# Designing a minibinder against thioesterase III

The target was bacterial thioesterase III, a member of an enzyme class that hydrolyzes thioester bonds.

Target sequence: MPISPTYVKSFTIPQNAIDENGHVNNVVYVQWMQDIAVEHYASIGGIEAQGPDATWVVRSHKVEYFLPAYEGEEVEVRTWVENIQRVRSLRKYEFVRKADEKILVKGETDWVFVDIKSGRPLAIPKEVAGVFEDLGMSEK

The site spanned a target helix carrying V27, V30, Q34 and D35, a strand running from A54 to Y65, and a nearby patch around I116.

Starting binder, 63 residues: SEEFREKLKKIQEEWRKKQYAAWEKALKEIRKNLPPGEPYSLHVEFPLPLYDFEKTYKILREQ

In silico complex, binder last:
Amino acid sequence: MPISPTYVKSFTIPQNAIDENGHVNNVVYVQWMQDIAVEHYASIGGIEAQGPDATWVVRSHKVEYFLPAYEGEEVEVRTWVENIQRVRSLRKYEFVRKADEKILVKGETDWVFVDIKSGRPLAIPKEVAGVFEDLGMSEK
Amino acid sequence: SEEFREKLKKIQEEWRKKQYAAWEKALKEIRKNLPPGEPYSLHVEFPLPLYDFEKTYKILREQ
């Protein structure tokens, strides 16, 4: 069972995501992954919990591209935190086309907690890790 | 504070732009050798960011 409950959002694929080949530019999925991760984290009080001296940065992305997607299609994006280690968290994503329930894209992001001044990895405080776990228990 | 958070967001946005550019370059390379429509995966690791957080922090302190 994931550390956090799944955060879910639906959207319509905008024309500005479409490249010259007539389908979603696959770099845009990485942008959407980062956007929803920030949205989820903010919604559960993460920004307040981390305080002013630390932040999260991306160490890596891993993305599996299964199917193209087109302007006007409705997509449900799902994201959750799979696990938390001393200085990092693993976040996962699924992009599902609503019309046929097919998976378009699966993603993973390795997020590292860092000290703002130095940019060095920092141990994740219990208060920060707790925003994922507490909210997940409440929303189930 | 609001000013500090806005400066941090800007630095993070620039870092994200560099990551997107690296991702786009990797996508272009992988697609050269793939038939259209075939599933694929891409995994890119980034160096930890080389921010100038200290510069941003100094500016906010001087407010």
């Amino acid at each position: 069972m994931p550390i956090s409950p799944t955060y879910v959002k639906s959207f319509t694929i905008p024309q500005n995501a479409i490249d010259e080949n007539g389908h979603v530019n696959n770099v845009v999925y990485v942008q959407w992954m980062q956007d929803i991760a920030v949205e989820h984290y903010a919604s559960i009080g993460g920004i307040e919990a981390q305080g002013p001296d630390a932040t999260w940065v991306v160490r890596s992305h891993k993305v599996e591209y299964f199917l193209p997607a087109y302007e006007g299609e409705e997509v449900e994006v799902r994201t959750w935190v799979e696990n938390i280690q001393r200085v990092r968290s693993l976040r996962k994503y699924e992009f599902v086309r609503k019309a046929d329930e097919k998976i378009l894209v699966k993603g993973e992001t390795d997020w590292v907690f860092v000290d703002i001044k130095s940019g060095r990895p920092l141990a994740i405080p219990k208060e920060v890790a707790g925003v994922f776990e507490d909210l997940g228990m409440s929303e189930k | 504070s609001e000013e500090f958070r806005e400066k941090l967001k800007k630095i993070q946005e620039e870092w994200r732009k560099k990551q997107y550019a690296a991702w786009e370059k990797a996508l272009k390379e992988i697609r050269k050798n793939l038939p259209p429509g075939e599933p694929y995966s891409l995994h890119v690791e980034f160096p930890l960011p080389l921010y100038d957080f200290e510069k941003t922090y100094k500016i906010l302190r001087e407010q």

The binder laid its first helix across this site and paired a strand with the target's, backbone to backbone. All structures and binding effects here were computed rather than measured, and could be mistaken. Each mutant was built on the best design so far and compared with it. Residues belong to the binder unless identified as the target's.

## L8I

In the L8I mutant, predicted recognition of the target equaled that of the starting design. Leucine and isoleucine, hydrophobic and alike in size, both lay against target I116 from the first helix. L8 stayed.

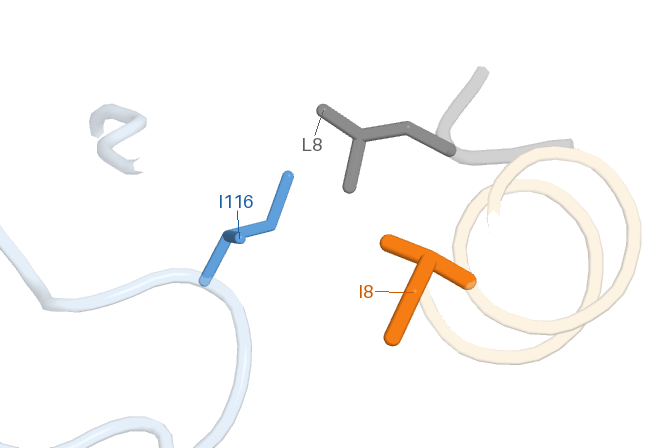
L8I beside target I116, with the old side chain gray, the new one orange and target residues blue. Each close-up shows one of several predicted models, with close polar atoms joined by dashes; the text counts only contacts that most of the models share.

## Y40F+T56A

Y40F+T56A was predicted to make the binder bind better, and both mutations were carried forward. On the strand, F40 gave up the hydrogen bond to target N26 but kept its packing and backbone pairing with target Y65. Position 56, in the second helix, had no lasting target contact either way.

Elsewhere, R5 gained a salt bridge to target E48, W15 met target V57, and Y51 hydrogen-bonded to the backbone of target V58, while F46 lost a backbone bond to target R59. The gain may have come from this resettling.

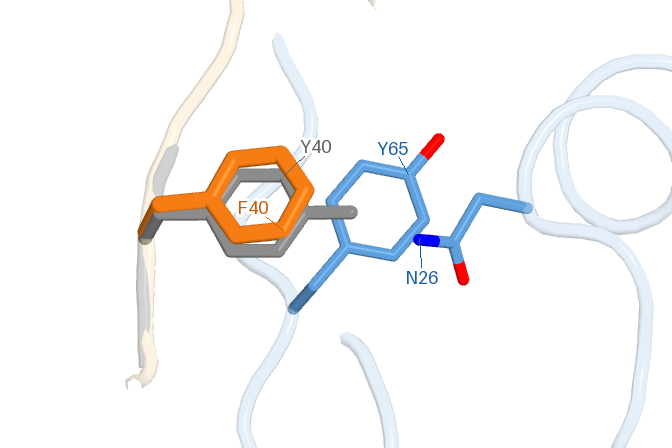
Y40F with target N26 and Y65.

## L48A+Y57F

For L48A+Y57F, the predicted outcome was a loss of affinity, and the pair was dropped. Loop residue L48 had grazed target V57 and G119, which alanine no longer reached. In the second helix, F57 added target I116 to its contact with target K117, but the R5 salt bridge disappeared. Either mutation could have been responsible.

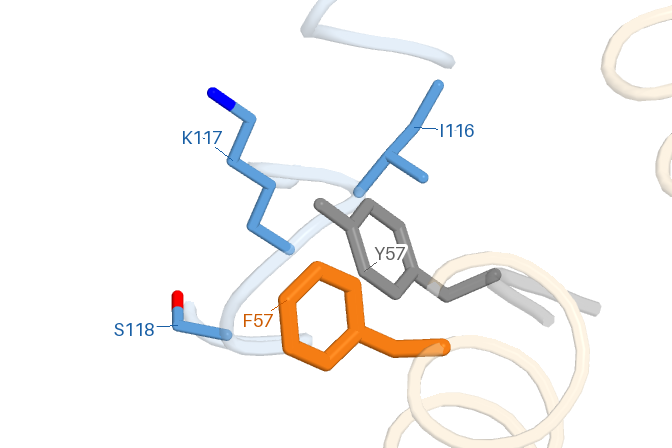
Y57F with target I116, K117 and S118.

## F4W

In terms of modelled binding, F4W improved on the best design so far and was kept. Near the start of the first helix, phenylalanine had touched only target P52, whereas tryptophan covered target I47, G51 and P52. The larger ring probably buried more of this nonpolar patch. Q12 also gained a hydrogen bond to the backbone of target W56.

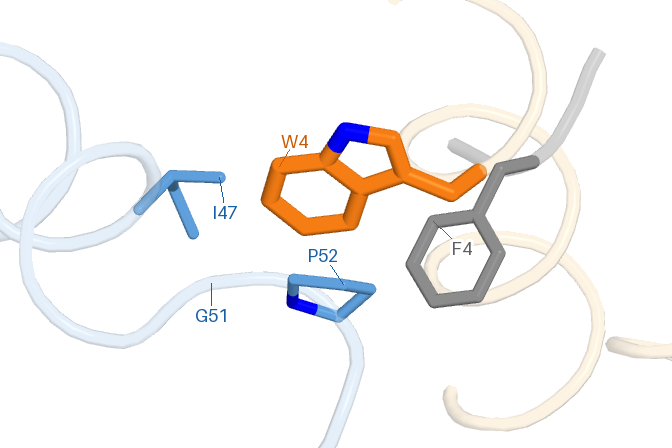
F4W with target I47, G51 and P52.

## R16E+L42F

The R16E+L42F mutant was predicted to recognize the target far more poorly and was discarded. R16, in the first helix, had formed a salt bridge with target D35, and glutamate put a negative charge beside that acid instead. F42 preserved the strand's backbone pairing with target V63. Charge repulsion was the likelier cause, though it was not isolated.

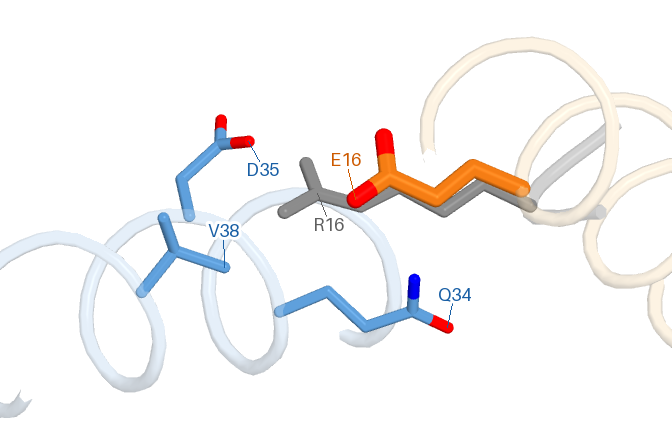
R16E with target Q34, D35 and V38.

## K9L

K9L made no appreciable difference to predicted binding. The lysine had no persistent target contact, and leucine merely brushed target V38, apparently burying too little to matter. K9 stayed.

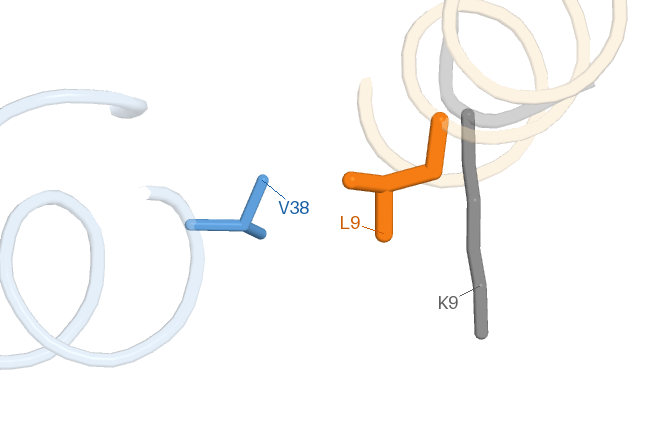
K9L beside target V38.

## R16P+S41Q

R16P+S41Q brought a large predicted loss of affinity and was dropped. P16 still touched target Q34 but could not form the salt bridge with target D35, and Q12 lost its bond to target W56. Proline also lacks the amide hydrogen a helix needs, so it may have distorted the helix. On the strand, Q41 reached target K62 as well as E64.

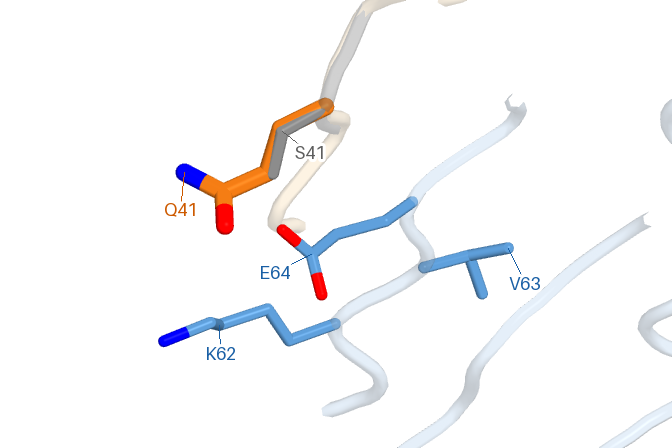
S41Q with target K62, V63 and E64.

## S41I

In computed binding, S41I was neither a gain nor a loss, and S41 stayed. Like glutamine, isoleucine touched both target K62 and E64. This tolerance for a larger side chain pointed to proline as the likelier problem in R16P+S41Q.

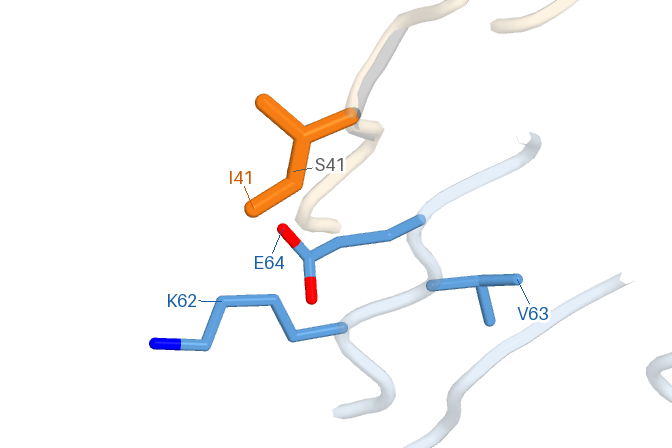
S41I with target K62, V63 and E64.

## Y20W

With Y20W, predicted recognition was far poorer than in the best design so far. Tyrosine had rested on V30 and Q31 of the target helix. Tryptophan kept target Q31 and hydrogen-bonded to target Q34, but left target V30, and the distant contacts of R5 with target E48 and F53 with target S118 loosened. The bulkier ring probably fitted poorly between the helices, and Y20 was retained.

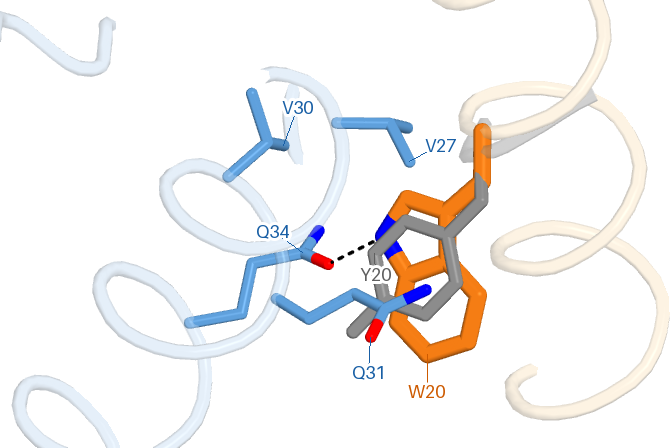
Y20W with target V27, V30, Q31 and Q34.

## E45R+Y51F

E45R+Y51F was expected to weaken binding greatly and was discarded. On the strand, R45 still touched target S60 but brought a positive charge close to target R59. In the loop, F51 lacked the hydroxyl that had bonded to the backbone of target V58, and it also lost contact with target V57. Both repulsion and a lost anchor were plausible causes.

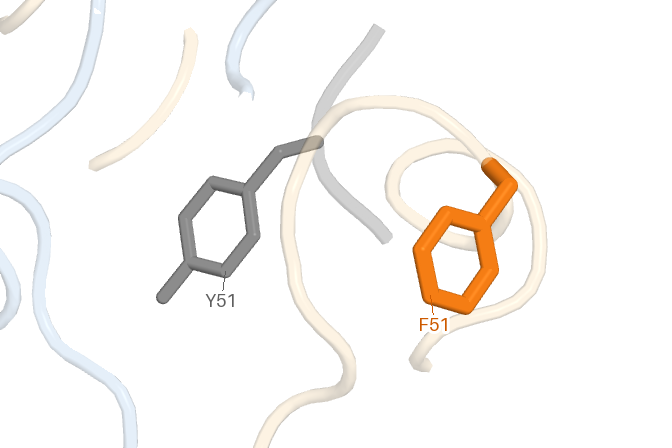
Y51F, with the old binder laid onto the new pose and no target residue close enough to be drawn.

## Q19L+Y57D

For Q19L+Y57D, predicted affinity was essentially unchanged, and neither mutation was kept. In the first helix, L19 traded a hydrogen bond to target Q34 for packing against target Q34 and H61, while still touching target V58. D57 remained against target K117, and W23 lost its packing with target Y65. Gains and losses may have canceled.

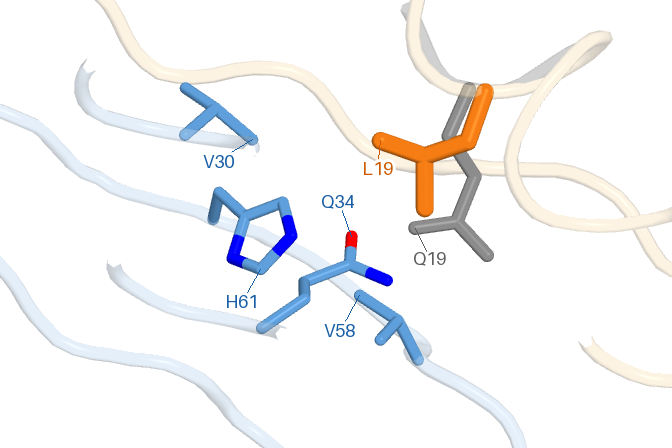
Q19L with target V30, Q34, V58 and H61.

## L8Q+H43E

In modelled binding, L8Q+H43E was level with the best design so far and was not adopted. Q8 hydrogen-bonded to target Q50 and T55 and to the backbone of target G51, P52 and A54. E43 lay against target K62, as histidine had. The new bonds brought no net benefit, perhaps because polar groups must give up water to form them.

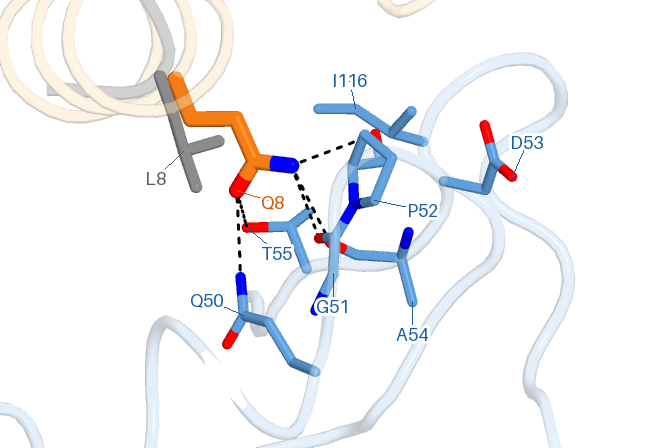
L8Q with target Q50 through T55 and I116.

## F40Y+Y57N

The F40Y+Y57N mutant was predicted to recognize the target about equally well, and was set aside. Y40 restored the hydrogen bond to target N26, and N57 added one to the backbone of target K117. Either ring thus seemed acceptable at position 40, which cautioned against crediting the earlier gain to Y40F alone.

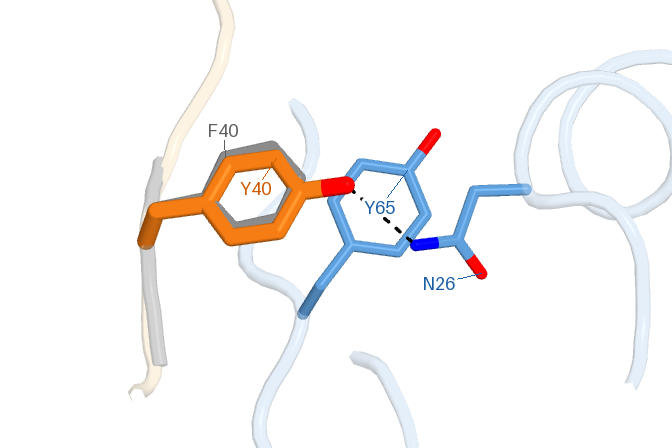
F40Y with target N26 and Y65.

## W15F+Q19D

W15F+Q19D was predicted to strengthen binding, and both first-helix mutations were carried forward. F15 kept target V57 but left target T55, while D19 kept the hydrogen bond to target Q34 but left target V58. Elsewhere, I11 met target I116, R16 bonded to the backbone of target Q34, and F46 regained packing with target R59. Smaller side chains may have let the helix seat better, though neither was tested alone.

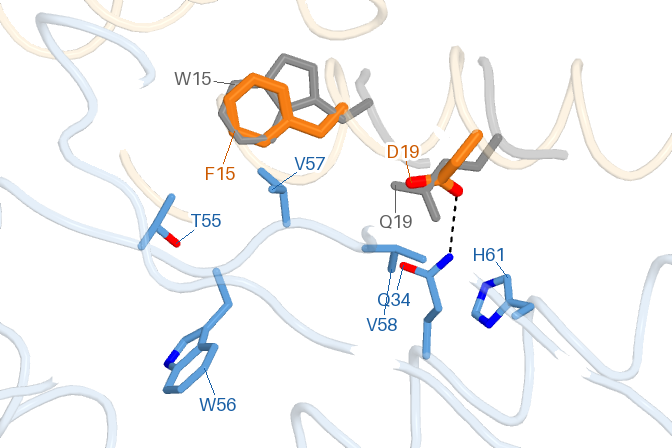
W15F and Q19D with target Q34, T55, W56, V57, V58 and H61.

## E45V

E45V produced no real change in predicted affinity, and E45 stayed. Valine only skimmed target R59 and S60, while F46 regained a backbone bond to target R59. The acid therefore seemed dispensable, although a positive charge here might still be harmful.

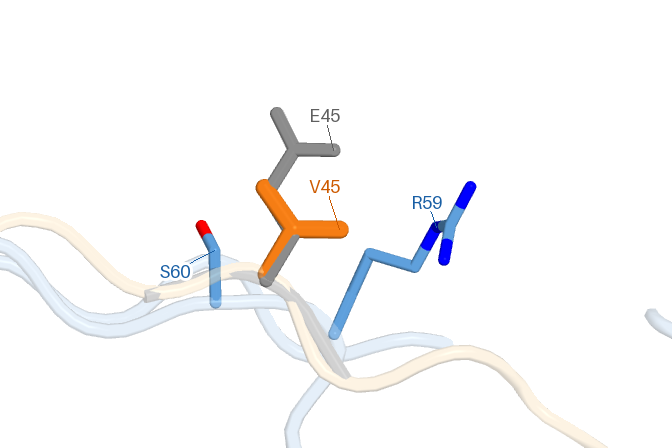
E45V with target R59 and S60.

## S41A+L48E

In computed binding, S41A+L48E was a large step backward and was dropped. A41 still touched target E64, but E48 lost the contact that leucine had made with target P121. Since position 41 had tolerated isoleucine and L48A had also accompanied a loss, removing the loop's leucine was the stronger suspect.

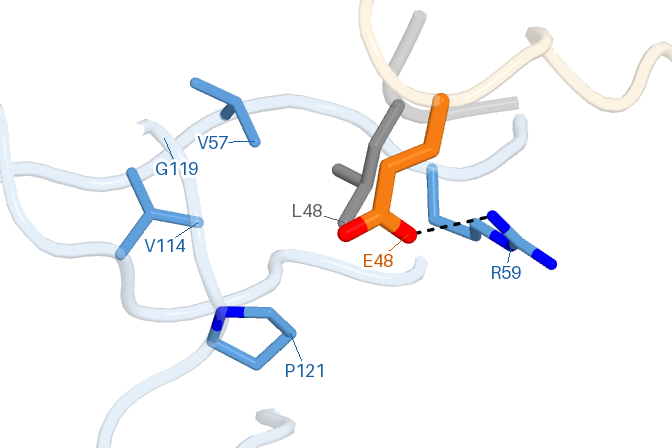
L48E with target V57, R59, V114, G119 and P121.

## D19A+E24L

For D19A+E24L, predicted recognition was far poorer, and the pair was discarded. No reliable bound arrangement emerged, so the new contacts could not be read. Alanine could not make D19's hydrogen bond to target Q34, while E24, further along the helix, had only grazed target V27. Because leucine had been tolerated at position 19 in an earlier pair, the missing bond alone was not a convincing explanation.

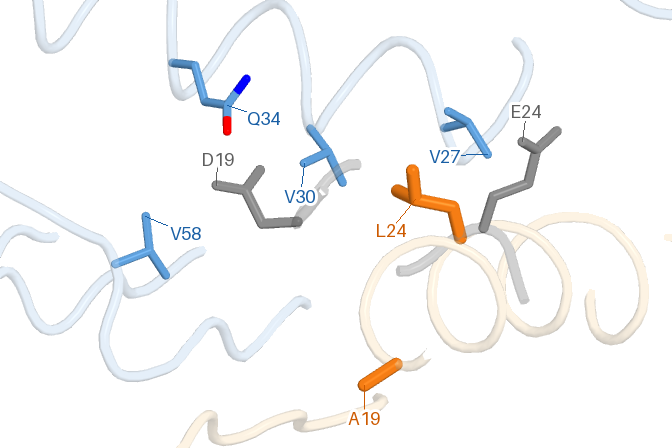
D19A and E24L with target V27, V30, Q34 and V58.

## W23Y+Y57D

W23Y+Y57D left predicted binding about where it was and was not kept. In the first helix, Y23 retained packing with target V30, H61 and V63 and the hydrogen bond to target Y65, but lost packing with target V27 and Y65. D57 again lay against target K117. The smaller ring apparently preserved enough of the tryptophan's role.

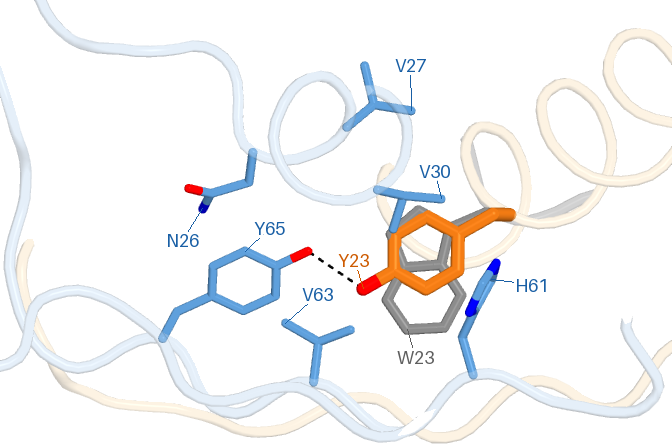
W23Y with target N26, V27, V30, H61, V63 and Y65.

## The final design

The best design overall carried F4W+W15F+Q19D+Y40F+T56A. It was predicted to bind far better than the starting design, with a confidently modelled interface.

Final sequence: SEEWREKLKKIQEEFRKKDYAAWEKALKEIRKNLPPGEPFSLHVEFPLPLYDFEKAYKILREQ

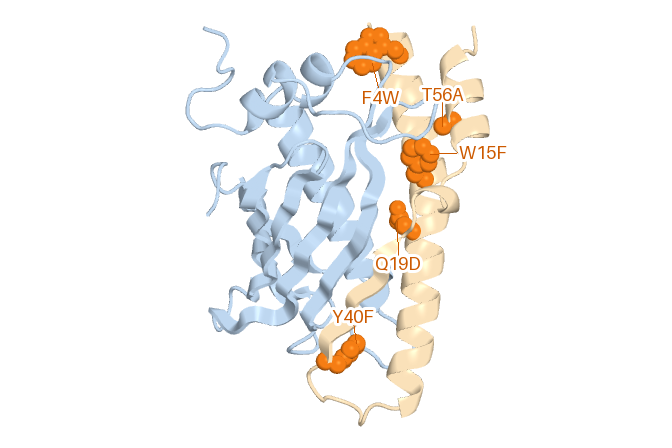
The final complex, with the target pale blue, the binder pale orange and side chains that differ from the start shown as orange spheres.

## What this target wants from a binder

The predictions favored a helix anchored by aromatic side chains: tryptophan at position 4 over target I47, G51 and P52, tyrosine at 20 against target V30 and Q31, and tryptophan or tyrosine at 23 between the target's helix and strand. They also favored arginine at 16 facing target D35 and, as a pair, F15 on target V57 with D19 bonding to target Q34.

Positions 40, 42, 44 and 46 held the backbone pairing with the target strand, with either phenylalanine or tyrosine at 40. On evidence from paired mutations, the loop was best left with hydrophobic L48 near target P121 and Y51 bonding to the backbone of target V58. Positions 8, 9, 41, 43 and 57 accepted substitutions, and extra contacts there brought no evident gain.

The clearest single mutation to avoid was Y20W. Paired mutants also argued against an acid or proline at 16, a positive charge facing target R59, removing L48 or the Y51 hydroxyl, and combining D19A with E24L.